# Reading the interface of a minibinder, edit by edit

The starting design is a 68-residue minibinder that lays two helices and their connecting loop against a DUF2384 domain-containing protein from a Solirubrobacterales bacterium. Every structure and binding outcome here is computed rather than measured.

Target sequence: MTLTEVGQSETTFAGRLAAAALGSGVGLVDLERLLPVSERTLRRWLDGETNPRPRDRERALEVIVVLEELARVFKPEGAAIWLFAPNPAFDFAKPADLLTEGRYLEVIGAIEAMGEGVFV

Starting binder: GLSKKEQRLQKVKDVKRQIKGLQLTLIALNNGMIYVDEKKKQAMVAKIKRMIEEKKKELPRAKRKAGL

The predicted pose of the binder on its target:
Amino acid sequence: MTLTEVGQSETTFAGRLAAAALGSGVGLVDLERLLPVSERTLRRWLDGETNPRPRDRERALEVIVVLEELARVFKPEGAAIWLFAPNPAFDFAKPADLLTEGRYLEVIGAIEAMGEGVFV
Amino acid sequence: GLSKKEQRLQKVKDVKRQIKGLQLTLIALNNGMIYVDEKKKQAMVAKIKRMIEEKKKELPRAKRKAGL
Repeated sequence: MTLTEVGQSETTFAGRLAAAALGSGVGLVDLERLLPVSERTLRRWLDGETNPRPRDRERALEVIVVLEELARVFKPEGAAIWLFAPNPAFDFAKPADLLTEGRYLEVIGAIEAMGEGVFV
Repeated sequence: GLSKKEQRLQKVKDVKRQIKGLQLTLIALNNGMIYVDEKKKQAMVAKIKRMIEEKKKELPRAKRKAGL
């Protein structure tokens, strides 16, 4: 028997998503609003029961990176408030809306700006 | 698209939504929910308060144009 067949990437994905959600204070309800999948699908990803399809995986990784950055800059009680609040940096779109459009790097930039004391 | 009256009504809703978004961000800053230097935090708080006041001046004008 070899150990090379252990599904490391799926465990790493599930673990990373769970850790990012926990660290940022963003819950399952919030994740469902950010990702085009059902709460049941999200639970299966977190449990390691199913593999996200490539497009779903790409979108989820974008969200994970944003949640990790939120955890660096915001306390858990503040991250969801900011993520779902109309923001003048985005012409009063919500940062969450940009994430659903795949514009996660702009969201990262705005999070970093908040930590540096810049509010447009 | 929207009629001119519908556009004016949508503007009122947009201004209210924008004020709420600014107020939520201000609440997060004032309650210490963001890891930021205190001097930089106070500068952001001041800017957001000014933006809220300017938006609050927009609201009565938008309401009058919409017939509210």

On the binder's first helix, R17 rests on target P86 and hydrogen-bonds to the backbone of target F92, while binder L22 sits among target P88, F92 and F119. In the binder's loop, M33 and Y35 pair backbone to backbone with target K75 and V73, respectively. The second helix brings M44, I48 and M51 against target F119, and its K40 forms a salt bridge with target E116.

Each trial edits the current lead, the best design so far. Edits always refer to binder residues.

## Trial 1: L22D, K40N and K55P

These edits are predicted to hurt binding badly, and no reliable pose emerges. L22D puts a charge among target P88, F92 and F119, K40N removes the charge that pairs with target E116, and K55P places a helix-breaking proline beside target F92. Any of these could be responsible.

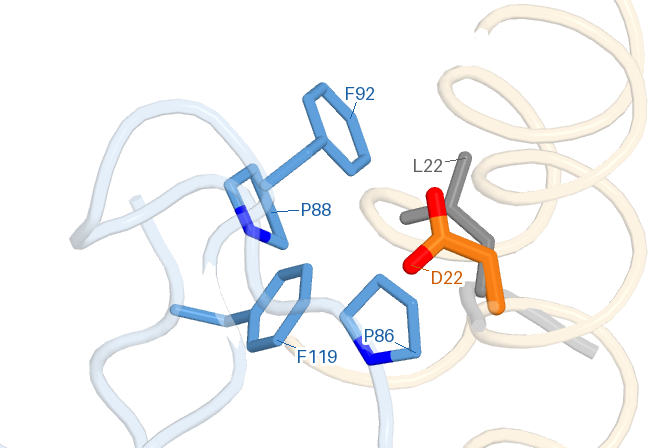
L22D overlaid on the earlier pose, with the old side chain gray, the new one orange, and target P86, P88, F92 and F119 blue. Only one of the repeated predictions is pictured each time, with dashes for its possible hydrogen bonds; some don't hold up in repeat predictions, and the text doesn't count them.

## Trial 2: R17M and I34L

Judged against the current lead, this variant's predicted hold is far looser. Methionine only grazes target P86 and cannot reproduce arginine's hydrogen bond to target F92. Binder L34 keeps the contact with target F74 and adds M114, so an extra contact does not guarantee a better design.

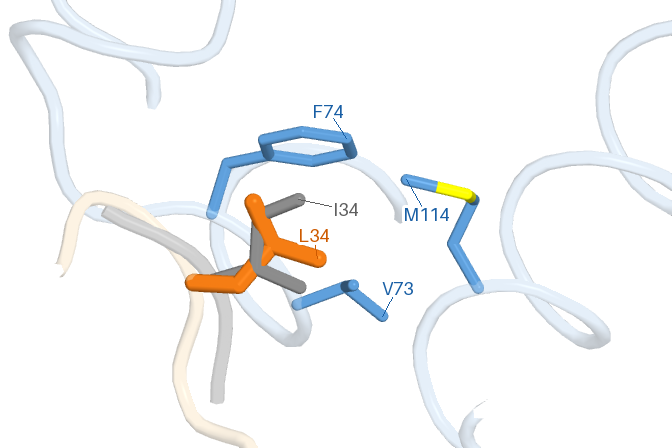
I34L beside target V73, F74 and M114.

## Trial 3: R17S and K40Y

The computed effect of this pair on binding is detrimental. The short serine hardly reaches target P86 and loses the bond to target F92. Tyrosine still lies against target G117 but gives up the E116 salt bridge, and binder V36 loses its packing on target G115. The missing polar interactions are a plausible cause.

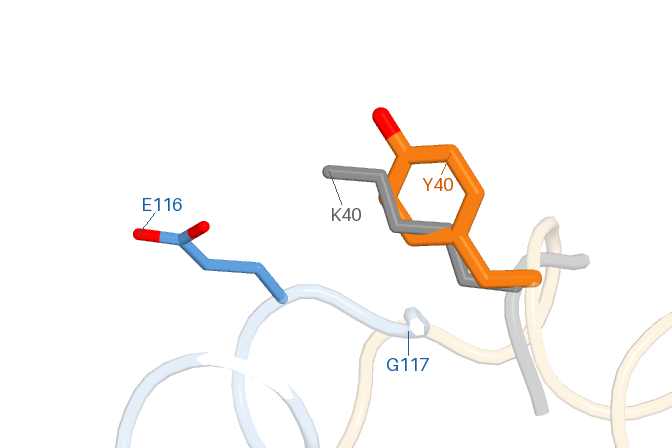
K40Y with target E116 and G117.

## Trial 4: L29T, I34L and V36K

According to the prediction, these edits make the binder much worse at holding the target, with no dependable pose. V36K introduces a charge where valine meets target G115, and I34L reshapes the contact with target F74. Binder L29 has no steady target contact, though threonine could weaken its helix.

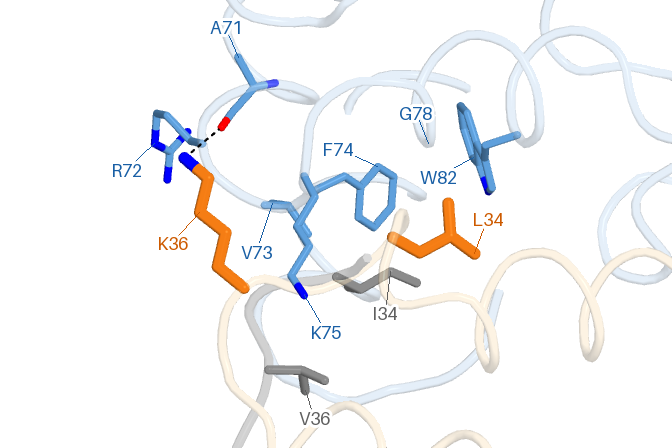
I34L and V36K near target V73, F74, K75 and W82.

## Trial 5: M33F, K40N and M44N

This combination seems to hurt predicted binding severely, leaving the placement uncertain. In the current lead, binder M33 fits against target E77, G78 and I81, and binder M44 covers target M114, G117 and F119. A rigid ring and a short polar amide may be poor substitutes for these flexible, nonpolar chains. K40N also removes the charged partner of target E116.

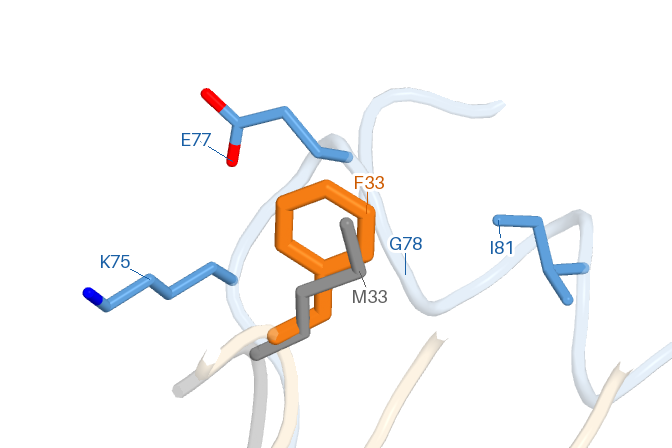
M33F with target K75, E77, G78 and I81.

## Trial 6: L24F and I48V

The variant's modelled hold is much looser than the current lead's. Phenylalanine may crowd target A85, where leucine sits, while the smaller valine may fall short of target F119. Without a trustworthy pose, both explanations remain guesses.

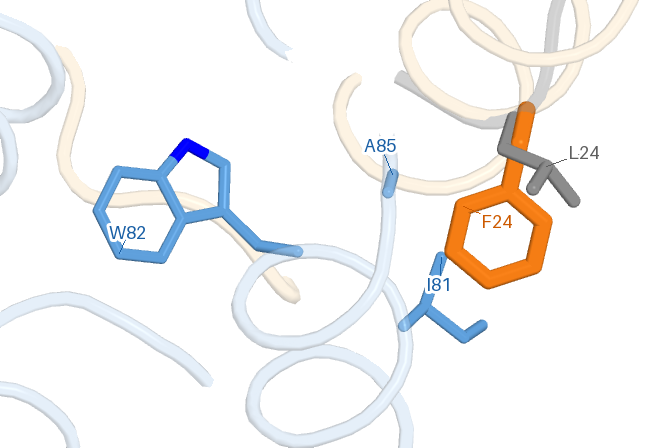
L24F overlaid on the earlier pose, near target I81, W82 and A85.

## Trial 7: Q7K, R17Q and I34L

The predicted effect on binding is strongly detrimental. Binder position 7 has no steady target contact before or after. Much as in trial 2, binder Q17 only brushes target P86 and lacks the bond to target F92, while binder L34 meets target F74 and M114. New packing between binder K40 and target E116 does not rescue the design.

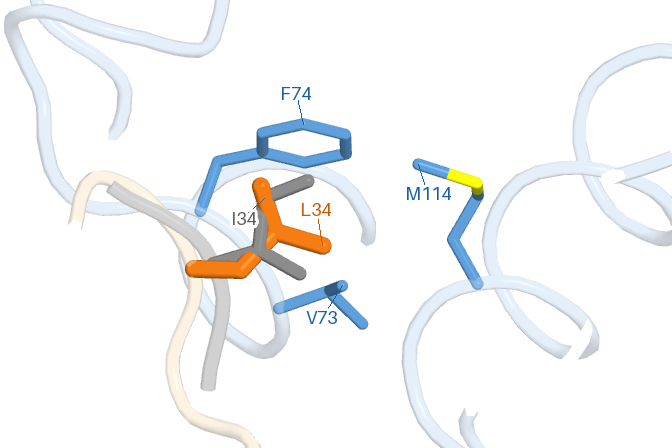
I34L among target V73, F74 and M114.

## Trial 8: Q18M, L22R and I34T

In the prediction, these edits leave the binder far worse at holding the target, and its position is unresolved. L22R brings a long, charged side chain to the nonpolar patch of target P88, F92 and F119, a likely mismatch. Q18M and I34T also alter the side chains facing target F92 and F74, so the cause is not isolated.

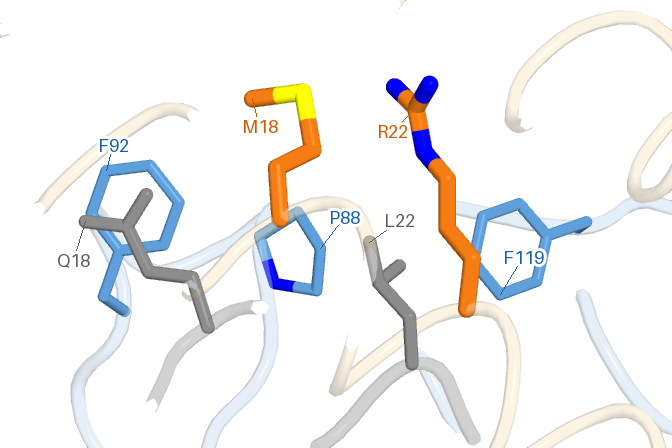
L22R and Q18M with target P88, F92 and F119.

## Trial 9: Q18E, L22A and M51F

These changes are expected to hurt binding greatly, and they yield no convincing pose. Alanine removes most of the leucine that lies against target P88, F92 and F119. Q18E adds a charge beside target F92, and M51F puts a stiff ring where methionine adapts to target P88 and F119. The edits may jointly spoil this patch.

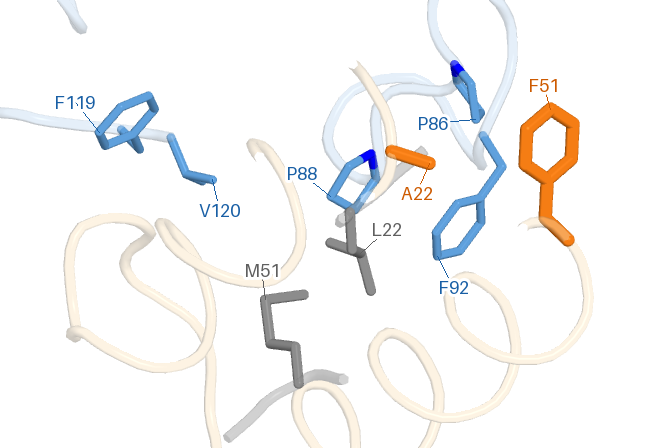
L22A and M51F near target P88, F92, F119 and V120.

## Trial 10: L22I and I34F

Against the current lead, the computed hold is far looser, with no settled pose. Both edits preserve nonpolar character, which suggests that shape matters too. Isoleucine branches closer to the backbone than leucine and may fit poorly at target P88 and F92, while phenylalanine adds bulk against target F74.

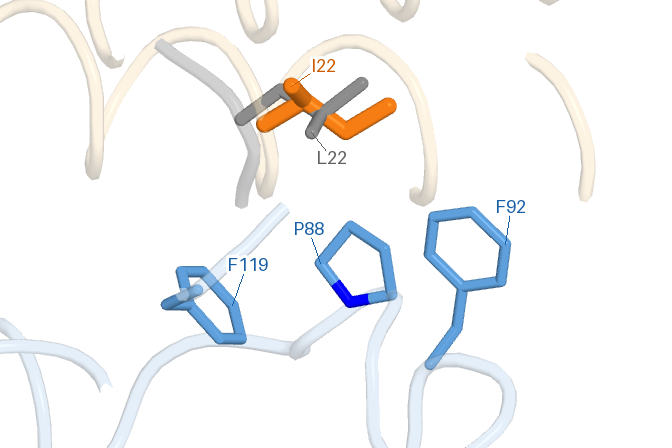
L22I beside target P88, F92 and F119.

## Trial 11: R17H, Q18M and Y35F

The modelled effect on binding is sharply unfavorable, and the new contacts cannot be read reliably. R17H and Q18M change the residues that meet target P86 and F92. Y35F removes only a hydroxyl from the ring lying along target V73, F74 and K75. The old contacts do not reveal which change matters most.

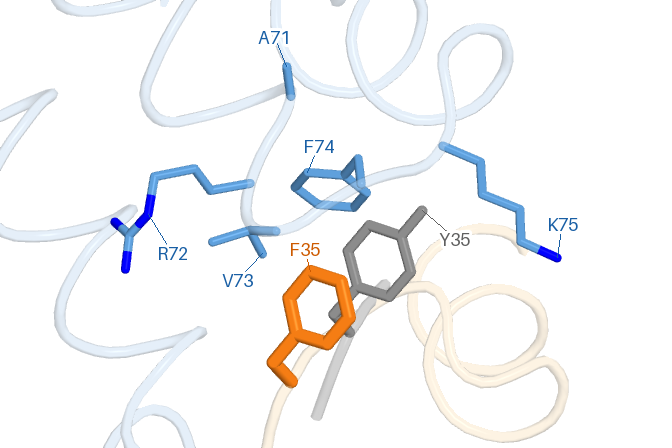
Y35F alongside target A71 through K75.

## Trial 12: D14E and G21A

According to the prediction, this pair makes the binder much worse at holding the target. Binder E14 just reaches target F92, and binder A21 presses on target P86 and F92, where glycine only skimmed A85 and P86. Binder K40 gains packing on target E116, but binder L22, L24 and V36 lose theirs on target F119, A85 and G115, respectively. The added methyl may act as a wedge.

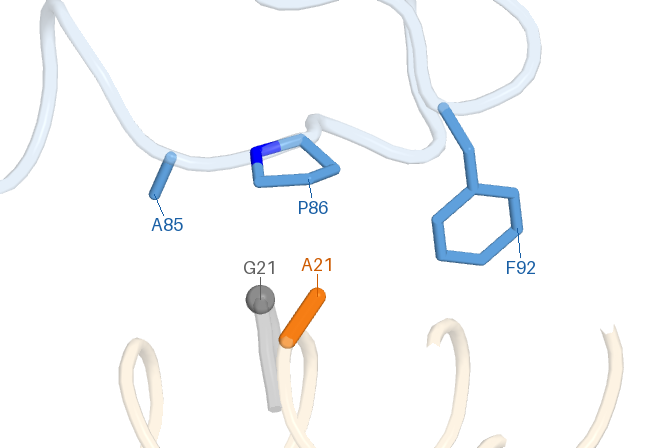
G21A with target A85, P86 and F92.

## Trial 13: L24V, Y35H and K55W

These edits seem to hurt predicted binding heavily, and no pose is well supported. Valine offers less reach toward target A85, histidine puts a smaller, more polar ring along target V73 through K75, and tryptophan adds bulk at target F92. Each could disturb the fit. The starting design remains the current lead.

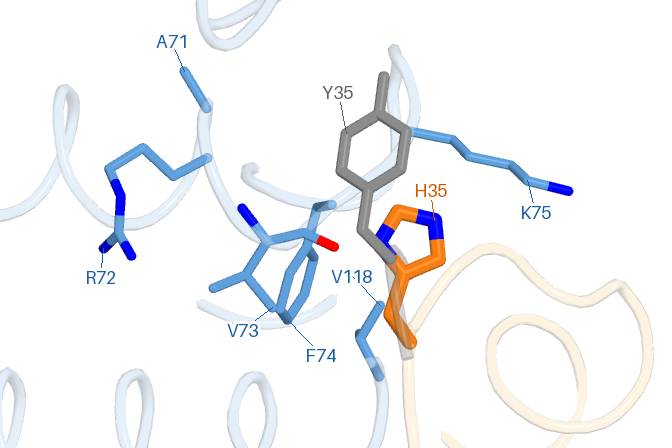
Y35H near target A71 through K75 and V118.

## Trial 14: R17Y and G32H

Judged against the current lead, this variant's predicted hold is firmer, and both edits are carried forward. Tyrosine keeps the packing on target P86 without the hydrogen bond to target F92, so that bond appears dispensable here. Histidine supplies a side chain that glycine lacks, settling on target E77 and G78, and its backbone pairs with target K75.

The loop's contacts shift as well. Binder M33 gives up its K75 pairing and E77 contact on the target, and binder I34 replaces Y35 as the backbone partner of target V73. Binder A28 gains target F74 and I81, and binder L29 gains target M114, although binder L22 loses target F119. This reseating may explain the improvement, but neither edit is tested alone.

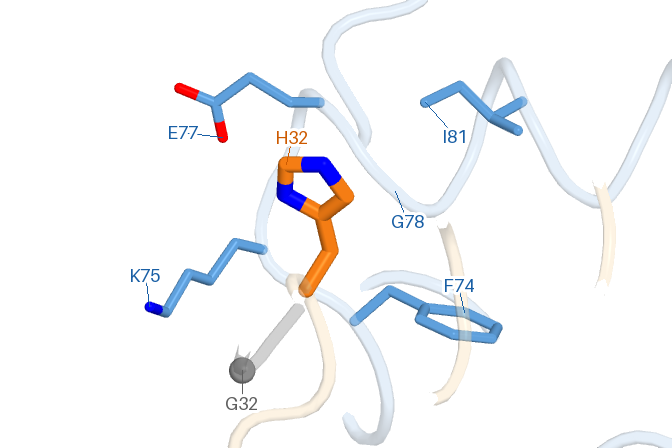
G32H with target F74, K75, E77, G78 and I81.

## Trial 15: L24N and I34R

The computed effect on binding is about neutral, so neither edit is kept. Asparagine retains only a light touch on target I81 and A85. Arginine preserves the backbone pairing with target V73 and the packing along V73 through K75, and adds hydrogen bonds to the backbone of target A71 and F74. A gain and a loss may be cancelling.

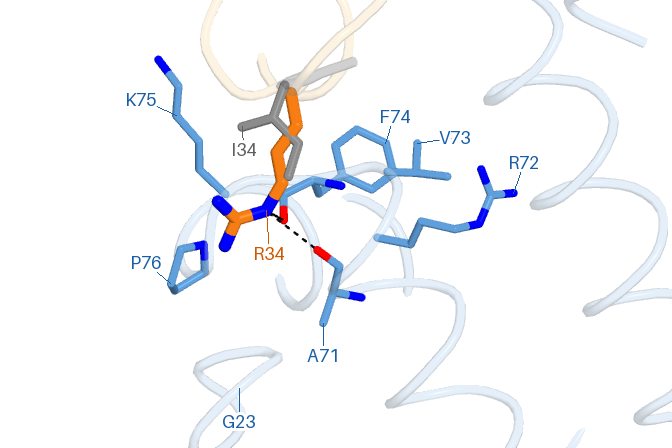
I34R beside target A71 through P76.

## Trial 16: Y17R and N31R

The prediction has these edits making the binder far worse at holding the target. The restored R17 does not return to target P86. It instead forms a salt bridge with target D30, lies on target F84 and approaches the like charge of target R33, suggesting a different pose. Binder R31 finds no steady partner, binder L29 loses target M114 and F119, and binder H32 loses target E77.

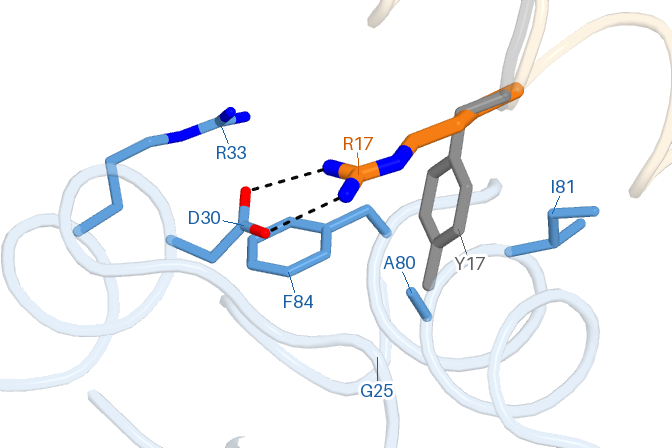
Y17R with the old binder overlaid on the new pose, near target D30, R33 and F84.

## Trial 17: Q18S, G21Y and Y35W

These changes are predicted to hurt binding badly, with no credible pose. Tyrosine may not fit where binder G21 passes close to target A85 and P86, consistent with the crowding suspected in trial 12. However, Q18S also shortens a side chain resting on target F92, and Y35W enlarges one that only grazes the target.

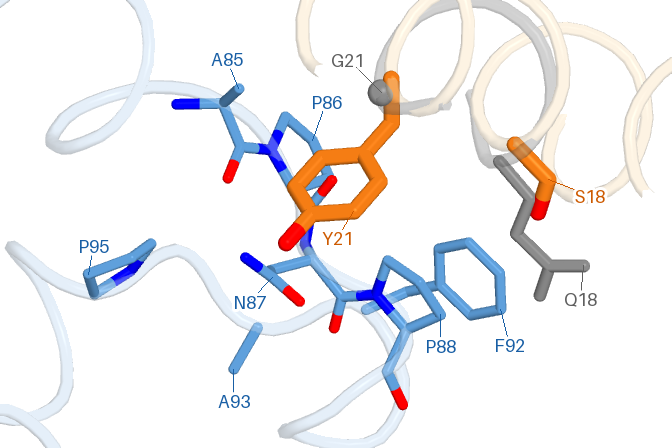
G21Y and Q18S overlaid on the earlier pose, near target A85, P86, P88 and F92.

## Trial 18: Y17D and Y35H

This variant's modelled hold is neither clearly firmer nor looser, and the current lead stays. Aspartate keeps little contact with target P86, and histidine, touching target R72 lightly, replaces an already marginal tyrosine. Binder K47 gains a hydrogen bond to the backbone of target V120, and binder M51 gains packing on target F119, which may compensate.

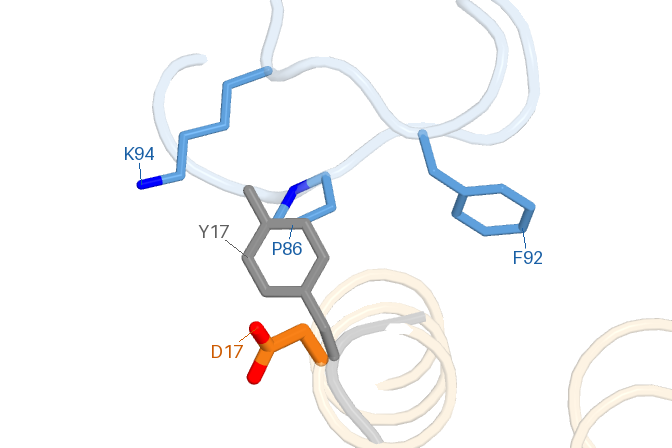
Y17D with target P86, F92 and K94.

## Trial 19: T25I, I34L and V36I

The predicted effect on binding is favorable, and all three edits are kept. Binder I25 retains target F119 and also reaches W82 and N87, plausibly because a larger, nonpolar side chain suits these aromatic surroundings. Binder L34 preserves the contacts along target V73 through K75, and binder I36 remains peripheral.

Elsewhere, binder A28 gains target G78, while binder L29 and M33 lose target M114, and L29 also leaves target F119. The contacts point toward T25I, though its contribution is not isolated. I34L appears in three poorer variants too, so its effect may depend on the loop's seating or be outweighed by its companions.

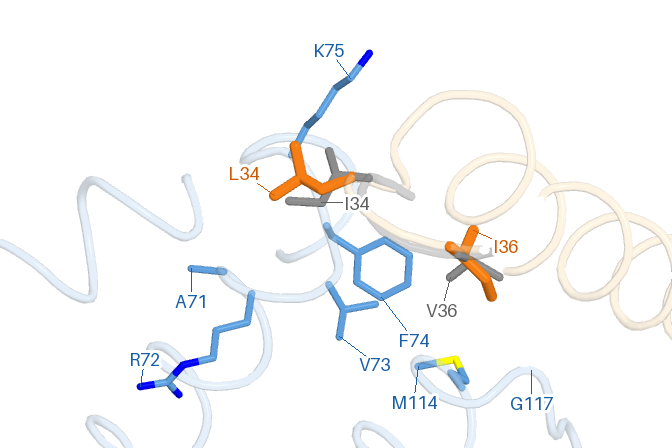
I34L and V36I near target V73, F74, K75, M114 and G117.

## The resulting design

The best design overall comes from trial 19. It carries R17Y, T25I, G32H, I34L and V36I, and is predicted to bind far better than the start, with a confidently modelled interface.

Final binder: GLSKKEQRLQKVKDVKYQIKGLQLILIALNNHMLYIDEKKKQAMVAKIKRMIEEKKKELPRAKRKAGL

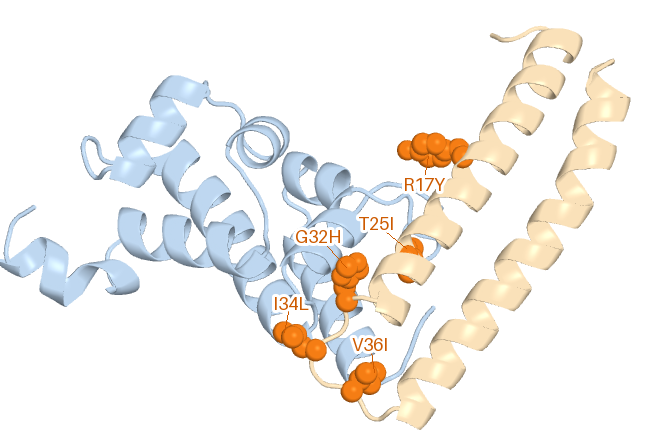
The whole final complex, with the target pale blue, the binder pale orange and side chains that differ from the start as orange spheres.

## What this target wants from a binder

The predictions favor nonpolar cover over the target's W82, P88, F92, M114 and F119. On the binder, that means leucine at 22, isoleucine at 25 and 48, and flexible methionines at 44 and 51. Around this patch, binder Q18 and K55 rest on target F92, and binder K47 hydrogen-bonds to the backbone of target F119.

They also favor a loop that pairs its backbone with target K75 and V73, through binder positions 32 and 34. Histidine at 32 covers target E77 and G78, beside a small A28 against target F74 and I81. With the loop seated this way, binder position 34 accepts isoleucine, leucine or arginine. Binder positions 17, 24 and 35 also show some latitude, although the best design keeps Y17 on target P86 and L24 on target I81 and A85.

The predictions disfavor variants that replace binder L22, enlarge G21, make M44 polar or put proline in the second helix. Because every trial combines edits, these cautions apply most firmly to the combinations tried.